Student: I want to learn what makes a nanobody better against one particular target, the bacterial enzyme alpha-L-glycero-D-manno-heptose beta-1,4-glucosyltransferase. Here are the two chains, each numbered straight through from its first residue.
Target sequence: MITYNEADKIADAVASVTWADEVLVLDSNSTDDTAKIATKLGATVKQIPFTTFGKLRNDAIASCTHDWVFSLDADERCTKVARAEIERVLAQPDADAYYVPRRNWFMGRWIRHSGWYPDYRQPQLFRKTAMKFNDQDEVHESYRVEGKIGYFESSIVQVPFQNLEQLVHKMQRYSTLGARKLERKNKRFGMGTALVHGLWAFFRIYVLKRGFLDGWAGFVLALGNFEGTFYRYAKAATAKTNWAQPPSEDDAK
Starting nanobody sequence: QVQLQESGGGLVQAGGSLRLSCAASGNTSSIFASGWYRQAPGKEREFVAGIGFDLTDYADSVKGRFTISRDNAKNTVYLQMNSLKPEDTAVYYCAAYTLLDGRLYWGQGTQVTVSS

The predicted pose of the binder on its target:
Amino acid sequence: MITYNEADKIADAVASVTWADEVLVLDSNSTDDTAKIATKLGATVKQIPFTTFGKLRNDAIASCTHDWVFSLDADERCTKVARAEIERVLAQPDADAYYVPRRNWFMGRWIRHSGWYPDYRQPQLFRKTAMKFNDQDEVHESYRVEGKIGYFESSIVQVPFQNLEQLVHKMQRYSTLGARKLERKNKRFGMGTALVHGLWAFFRIYVLKRGFLDGWAGFVLALGNFEGTFYRYAKAATAKTNWAQPPSEDDAK
Amino acid sequence: QVQLQESGGGLVQAGGSLRLSCAASGNTSSIFASGWYRQAPGKEREFVAGIGFDLTDYADSVKGRFTISRDNAKNTVYLQMNSLKPEDTAVYYCAAYTLLDGRLYWGQGTQVTVSS
Repeated sequence: MITYNEADKIADAVASVTWADEVLVLDSNSTDDTAKIATKLGATVKQIPFTTFGKLRNDAIASCTHDWVFSLDADERCTKVARAEIERVLAQPDADAYYVPRRNWFMGRWIRHSGWYPDYRQPQLFRKTAMKFNDQDEVHESYRVEGKIGYFESSIVQVPFQNLEQLVHKMQRYSTLGARKLERKNKRFGMGTALVHGLWAFFRIYVLKRGFLDGWAGFVLALGNFEGTFYRYAKAATAKTNWAQPPSEDDAK
Repeated sequence: QVQLQESGGGLVQAGGSLRLSCAASGNTSSIFASGWYRQAPGKEREFVAGIGFDLTDYADSVKGRFTISRDNAKNTVYLQMNSLKPEDTAVYYCAAYTLLDGRLYWGQGTQVTVSS
């Protein structure tokens, strides 16, 4: 498990996997009670500076002492049915890495559309040697699996946000990171491009991925995707703009 | 009043490739986005790929293997399917979204069968 400032989520995540032979938490120097909470619940906590998500995941895998690794994020919870499937798979493995579907809880409901169901992100149960992440990816880390891939039928739970403030904050942070990635590509584009990408992001979540069937939660997710995508492009498009000083300020005249 | 006709389905061995086509006719100038959906026996229809404003999106299960594209001169949307797996076996449906009525139009579907 990798974490940074997840004190409000980490307890439930660690509690859901206390049945494992080893619970390892790599903490990226949290400033809140994250490490204390994890330690109190019986996890082995290791402090490691943040670099990229891919590198952190590789470091977490390398720090594990057992042959099989179950990767769980601080906003995720292992379920009883997922535990039973893990135990069954480990008794007689038929693959080297397994995708585990997630059920997302958001705004007081299970999200069944909006691109959040079925929610496979990456293999989460794997042989220690079968899984390698790209250590240069800042977000949406890529990975390579050596061996056979399997799929769980049982779901784990994800609770990505405790309130809308966390959603807006994550959108702000990720749009800035995404803007830096766009700037490194040195592409020229204007605010029209930002609007078009934002509108597409809303459309793909709300319409193509049927977010409208998730009620108000689906609309909020689609709007968040619009705003995050729009500001990603808008921030990149205005990165060289003179924000600090108007050119015609001359009080001596 | 948009009509959609899929073609290019069939039987293929695992690891193989197919290219689906969706030809649109009627009031095609009202189409602002198009997509591909699929339905396996006993399952609900699921999103595969979408295209609008020259931007694309894909279901996670097909990323890196499938490519959606369009030819506006022919009013045709394509789905290039590579590295096919038995799990990709389904009826594939083309869909189009129109501006004024906000309606989703469907084609009749084309069967894709991937043998192991």
How does the starting design sit?

Tutor: In the model, the nanobody lies against a helical, mostly greasy patch of the target: V196, H197, W200, F203, V207 and L208, with the basic residues R204 and K209 beside them. From the binder's CDR1, F32 and A33 pack on target F203. From CDR2, F53 reaches V196, L55 covers V196, H197 and W200, and D57 forms salt bridges with R204 and K209. From CDR3, Y97 packs on F203, V207 and L208. Two framework residues help: Y37 hydrogen-bonds through its side chain to the backbone of L208, and F47 packs on L208 and K209. The structures and binding effects we discuss are all computed estimates, and only experiments could confirm them.

Student: Start with A33V+G52S. What is the impact on binding strength?

Tutor: Predicted binding strength decreases, so the parent sequence stays as it is. A33 sits in CDR1 against target F203, while G52, in CDR2, only grazes W200. The model gives no trustworthy placement for the variant, so its new contacts can't be read. One possible reason is that serine puts a polar group beside greasy W200, but the two edits came together and neither can be blamed alone.

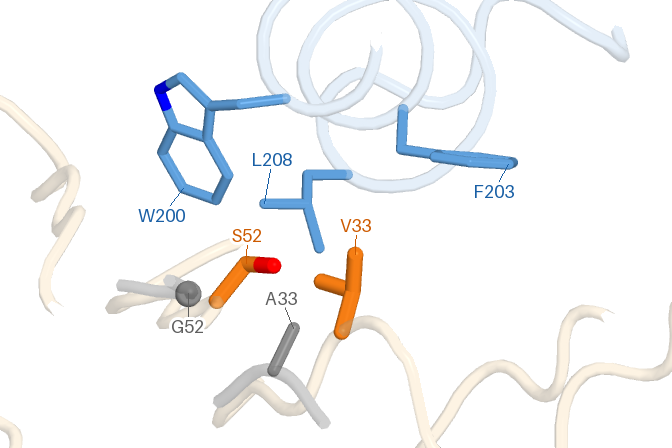
A33V and G52S near target residues W200, F203 and L208, with the old side chains in gray, the new ones in orange and the target in blue. Only one of the repeated predictions is pictured each time, with dashes for its possible hydrogen bonds; some don't hold up in repeat predictions, and the text doesn't count them.

Student: How does A33P+D57T change affinity for the target?

Tutor: It probably lowers it, and by a large margin in the predictions, so the parent sequence is kept. D57 is the CDR2 residue whose negative charge pairs with R204 and K209 on the target. Threonine is uncharged and can't form those salt bridges, which likely contributes to the loss. A33P changes the CDR1 contact with F203 at the same time, so the damage can't be divided between them, and the variant's own pose is too uncertain to help.

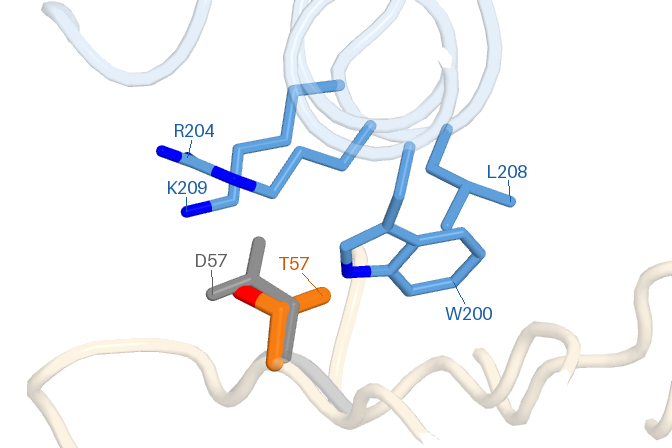
D57T laid onto the earlier design's pose, near target residues W200, R204, L208 and K209.

Student: Assume I51W+Y58W were introduced. Is binding predicted to drop?

Tutor: Yes, it's predicted to drop, and the parent sequence doesn't change. Both residues are in CDR2 at the margin of the contact: I51 lightly touches target W200, and Y58 lightly touches K209. Tryptophan is larger than either original, so crowding is a plausible reason. That stays a guess, because the model can't settle on a position for the variant and the edits weren't separated.

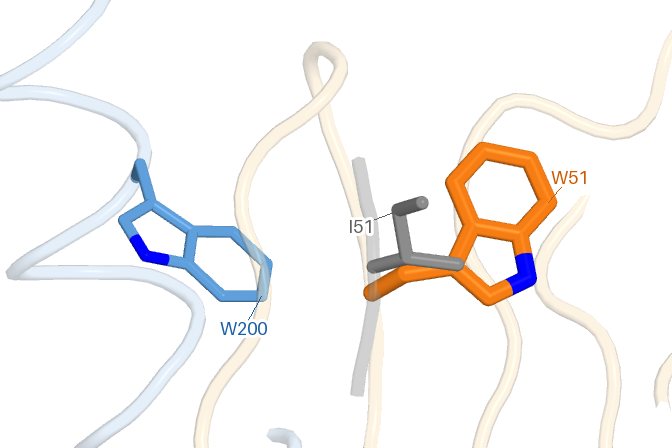
I51W beside target residue W200.

Student: If L55F+Y97L went into the binder, would the complex be more or less stable?

Tutor: Much less stable, according to the predictions, so the parent sequence stands. L55 in CDR2 covers V196, H197 and W200, and Y97 in CDR3 packs on F203, V207 and L208, so this variant alters two substantial contacts at once. Y97L removes an aromatic ring from a patch containing F203, which may be part of the problem. Nothing here isolates it from L55F, and the new contacts aren't resolved.

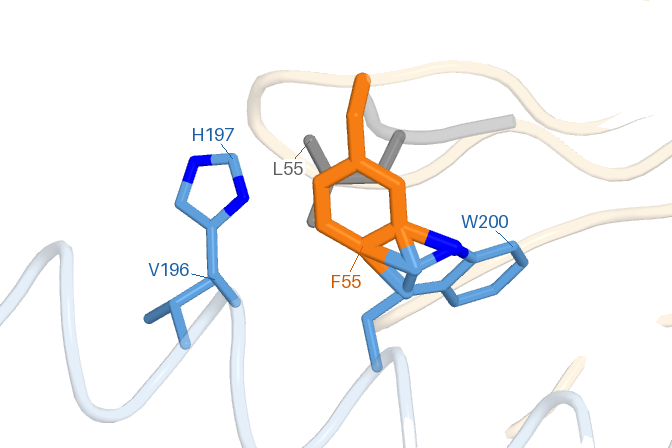
L55F near target residues V196, H197 and W200.

Student: Does G52V+L55H tend to improve or spoil binding?

Tutor: It tends to spoil it, with a large predicted loss, and the parent sequence remains. L55 is a greasy side chain resting on V196, H197 and W200. Histidine is more polar, so it probably suits V196 and W200 less well. G52V also adds bulk next to W200, so the blame may be shared. No reliable pose exists to show where either new side chain goes.

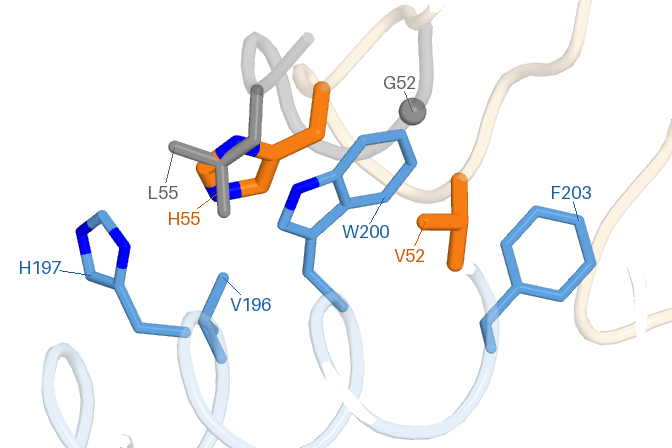
L55H and G52V near target residues V196, H197, W200 and F203.

Student: Now a single edit, F53G. What is its impact on binding strength?

Tutor: Predicted binding strength decreases, and the parent sequence is retained. F53 is the CDR2 aromatic that packs on target V196. Glycine has no side chain to replace that ring, so the lost greasy contact is the likely reason. As this edit was made alone, the predicted loss belongs to it, even though the variant's pose is unclear.

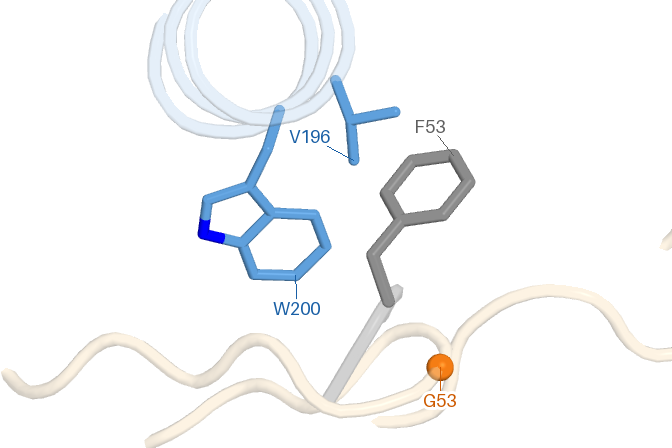
F53G near target residues V196 and W200.

Student: How does F32L+L100R change affinity?

Tutor: It probably raises it, and this variant becomes the new parent sequence. In CDR1, L32 still packs on F203, as F32 did; leucine is also greasy, which may be why that contact survives. In CDR3, neither L100 nor R100 has a steady target contact. Elsewhere, Y37 now packs on L208 and D57 on W200, while F53 loses V196. Those shifts don't clearly explain the gain, and the two edits can't be credited separately.

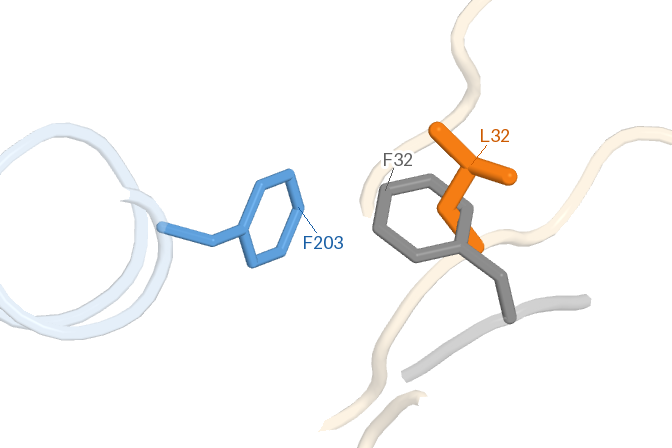
F32L beside target residue F203.

Student: On that new parent, assume A33I+T98S were introduced. Is binding predicted to drop?

Tutor: No, it's predicted to rise, so both edits are carried forward. A33 touched only F203, whereas I33 packs on W200, F203, V207 and L208. Isoleucine offers more greasy surface than alanine, a likely reason for the improvement. F53 also picks up L199, though D57 gives up its packing on W200. Residue 98, in CDR3, has no steady target contact before or after, but T98S came along too, so I33 can't take all the credit.

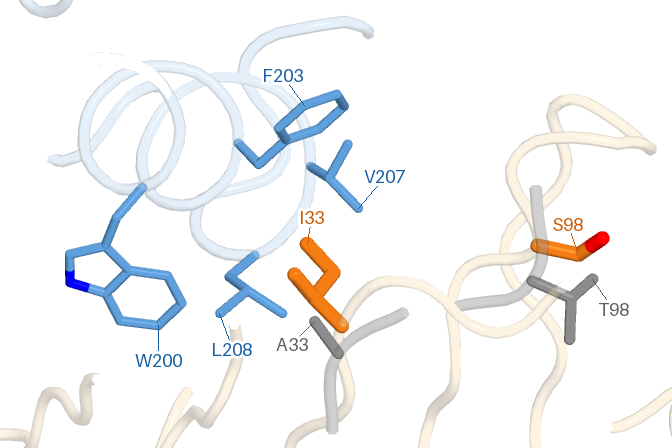
A33I and T98S near target residues W200, F203, V207 and L208.

Student: With I51V+L55F, would the complex be more or less stable?

Tutor: About equally stable, by the predictions, so the parent sequence isn't replaced. F55 keeps the contacts L55 has with H197 and W200 and adds V196. V51 stays at the edge, lightly touching W200 and L208. D57 regains packing on W200, and CDR3 residue L104 reaches F212. These extra contacts bring no predicted gain, and nothing in the model shows why. Phenylalanine is at least greasy like leucine, which may explain why this pair is tolerated.

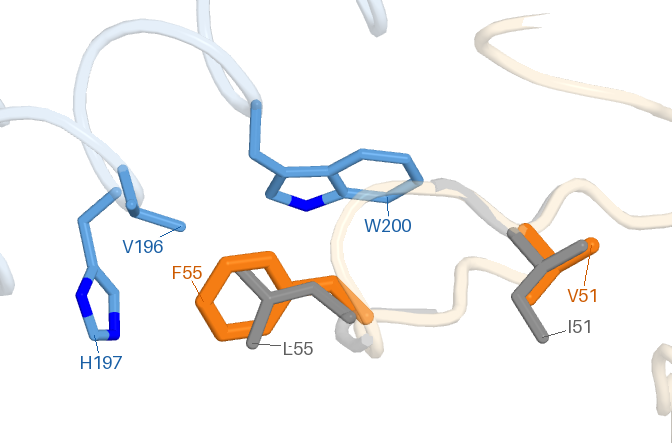
L55F and I51V near target residues V196, H197 and W200.

Student: Does F53T+L55W tend to improve or spoil binding?

Tutor: It tends to spoil it, and the predicted loss is large, so the parent sequence holds. In this parent, F53 packs on V196, L199, W200 and F203, a broader contact than it had at the start. Threonine is smaller, more polar and not aromatic, so it probably can't fill that role. L55W changes the neighboring contact with H197 and W200 too, leaving its share unknown. The variant has no dependable pose.

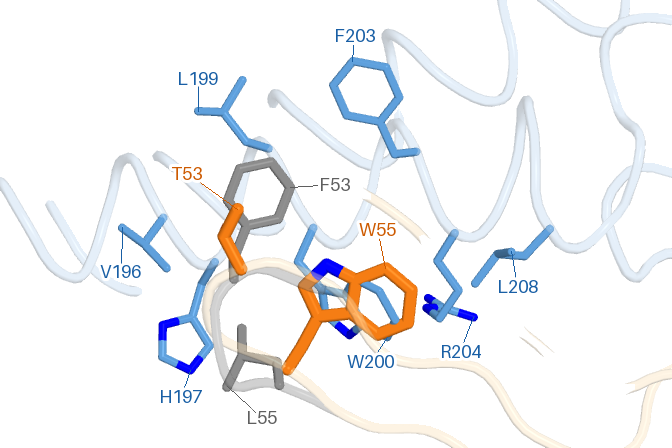
F53T and L55W laid onto the earlier design's pose, near target residues V196, H197, L199, W200, F203, R204 and L208.

Student: What is the impact of G35D+G50L on binding strength?

Tutor: Predicted binding strength decreases sharply, and the parent sequence stays. Both glycines make only slight contact: G35, in CDR1, with L208, and G50, in CDR2, with W200 and L208. Replacing them adds a charge at one place and bulk at the other, neither of which seems likely to suit a close, greasy surface. Which edit does more harm is unknown, and the model offers no clear view of the new arrangement.

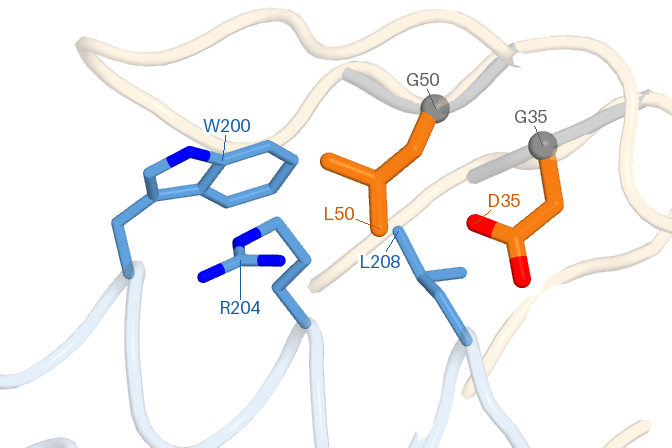
G50L and G35D laid onto the earlier design's pose, near target residues W200, R204 and L208.

Student: How does L32S change affinity?

Tutor: It probably lowers it, so the parent sequence keeps L32. That CDR1 leucine packs on target F203, while S32 has no steady contact with the target at all. Serine is small and polar, so it likely makes a poor partner for F203's greasy ring. This is a single edit, so the predicted loss can be assigned to it.

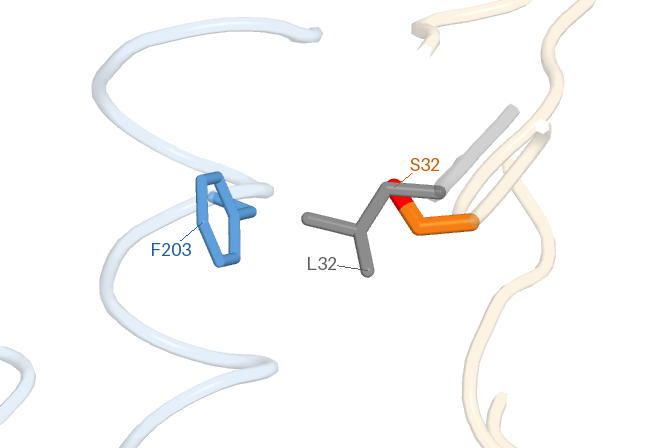
L32S beside target residue F203.

Student: Assume F53P were introduced. Is binding predicted to drop?

Tutor: Yes, it's predicted to drop by a large amount, and the parent sequence keeps F53. That side chain lies among V196, L199, W200 and F203. Proline is greasy but smaller and has no aromatic ring, so it probably can't cover the same surface. The variant's pose is unresolved, but no second edit confuses the result.

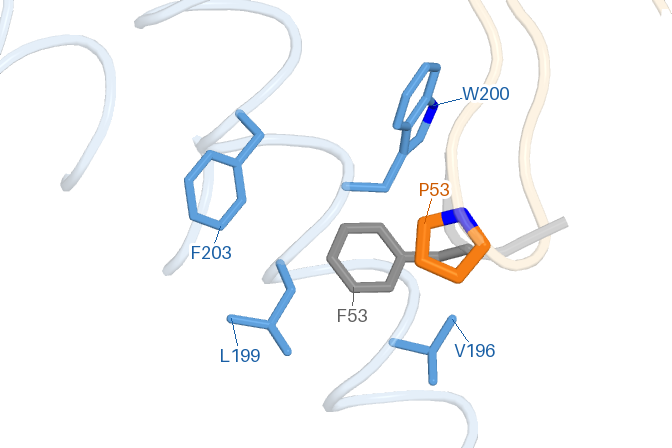
F53P laid onto the earlier design's pose, near target residues V196, L199, W200 and F203.

Student: If I33V went into the binder, would the complex be more or less stable?

Tutor: More stable, by prediction, and V33 enters the parent sequence. V33 keeps I33's packing on W200, F203 and L208 but loses V207. Fewer contacts don't explain a gain; perhaps the slightly smaller side chain simply fits better. Valine at 33 also appeared beside G52S in the original parent, where the pair fared worse. Either that partner or the different background could account for the contrast.

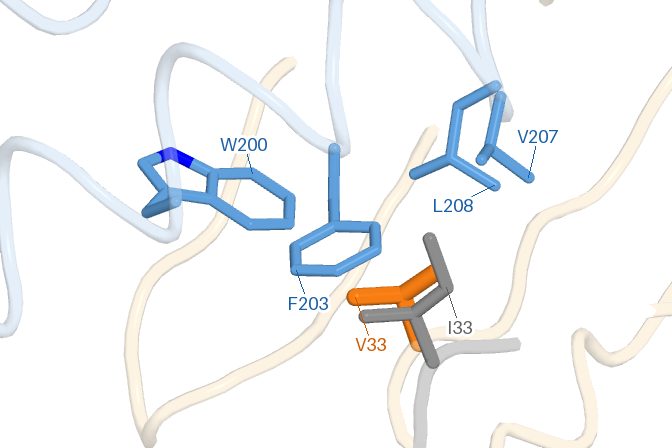
I33V near target residues W200, F203, V207 and L208.

Student: And does R103Q tend to improve or spoil binding?

Tutor: It seems to do neither, in the predictions, so the parent sequence keeps R103. This CDR3 residue has no steady target contact as arginine or as glutamine. Swapping a charge for a neutral polar group probably matters little where nothing on the target is in reach.

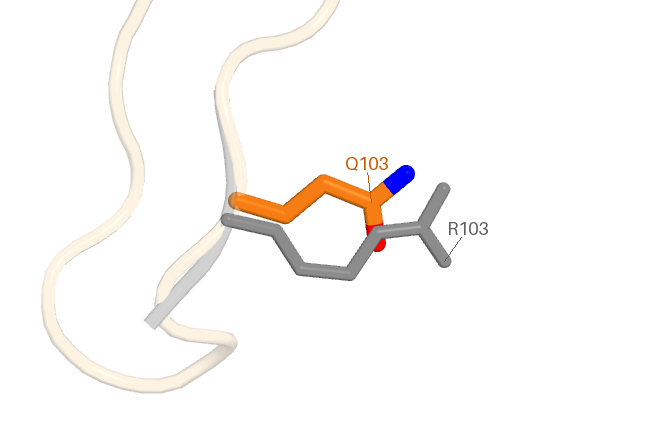
R103Q, with no target residue close enough to be drawn.

Student: So which sequence is the overall best?

Tutor: The parent sequence that gained I33V. It differs from the start by F32L, A33V, T98S and L100R, and its predicted binding is far better than the starting design's, though confidence in the modelled interface is only moderate.
Final nanobody sequence: QVQLQESGGGLVQAGGSLRLSCAASGNTSSILVSGWYRQAPGKEREFVAGIGFDLTDYADSVKGRFTISRDNAKNTVYLQMNSLKPEDTAVYYCAAYSLRDGRLYWGQGTQVTVSS

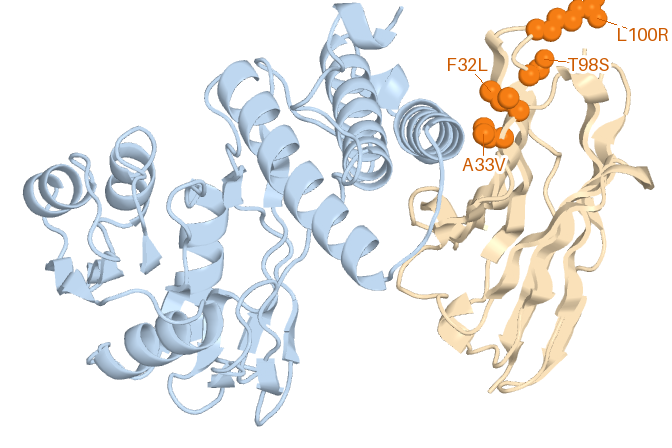
The whole final complex, with the target in pale blue, the binder in pale orange and the side chains that differ from the start as orange spheres.

Student: What does this target want from a binder, then?

Tutor: The predictions favor greasy side chains over its helical patch, plus one well-placed negative charge. At 53, keep phenylalanine: glycine and proline each lose ground alone, and threonine does so alongside another edit. At 32, leucine serves and serine doesn't. At 33, a branched greasy residue looks good, with valine ahead of isoleucine in the later background. At 55, leucine is the safe choice; phenylalanine was tolerated in one pair but not in another, and the histidine and tryptophan pairs did badly.

Keep D57 facing R204 and K209, and Y97 against F203 and V207, although both were tested only in pairs. Y37 and F47 support the contact with L208 and were never varied. Be wary of adding bulk or charge at the glycines, 35, 50 and 52, again with the doubt that paired edits leave. Position 103 looks free to change, but the one swap tried there gained nothing.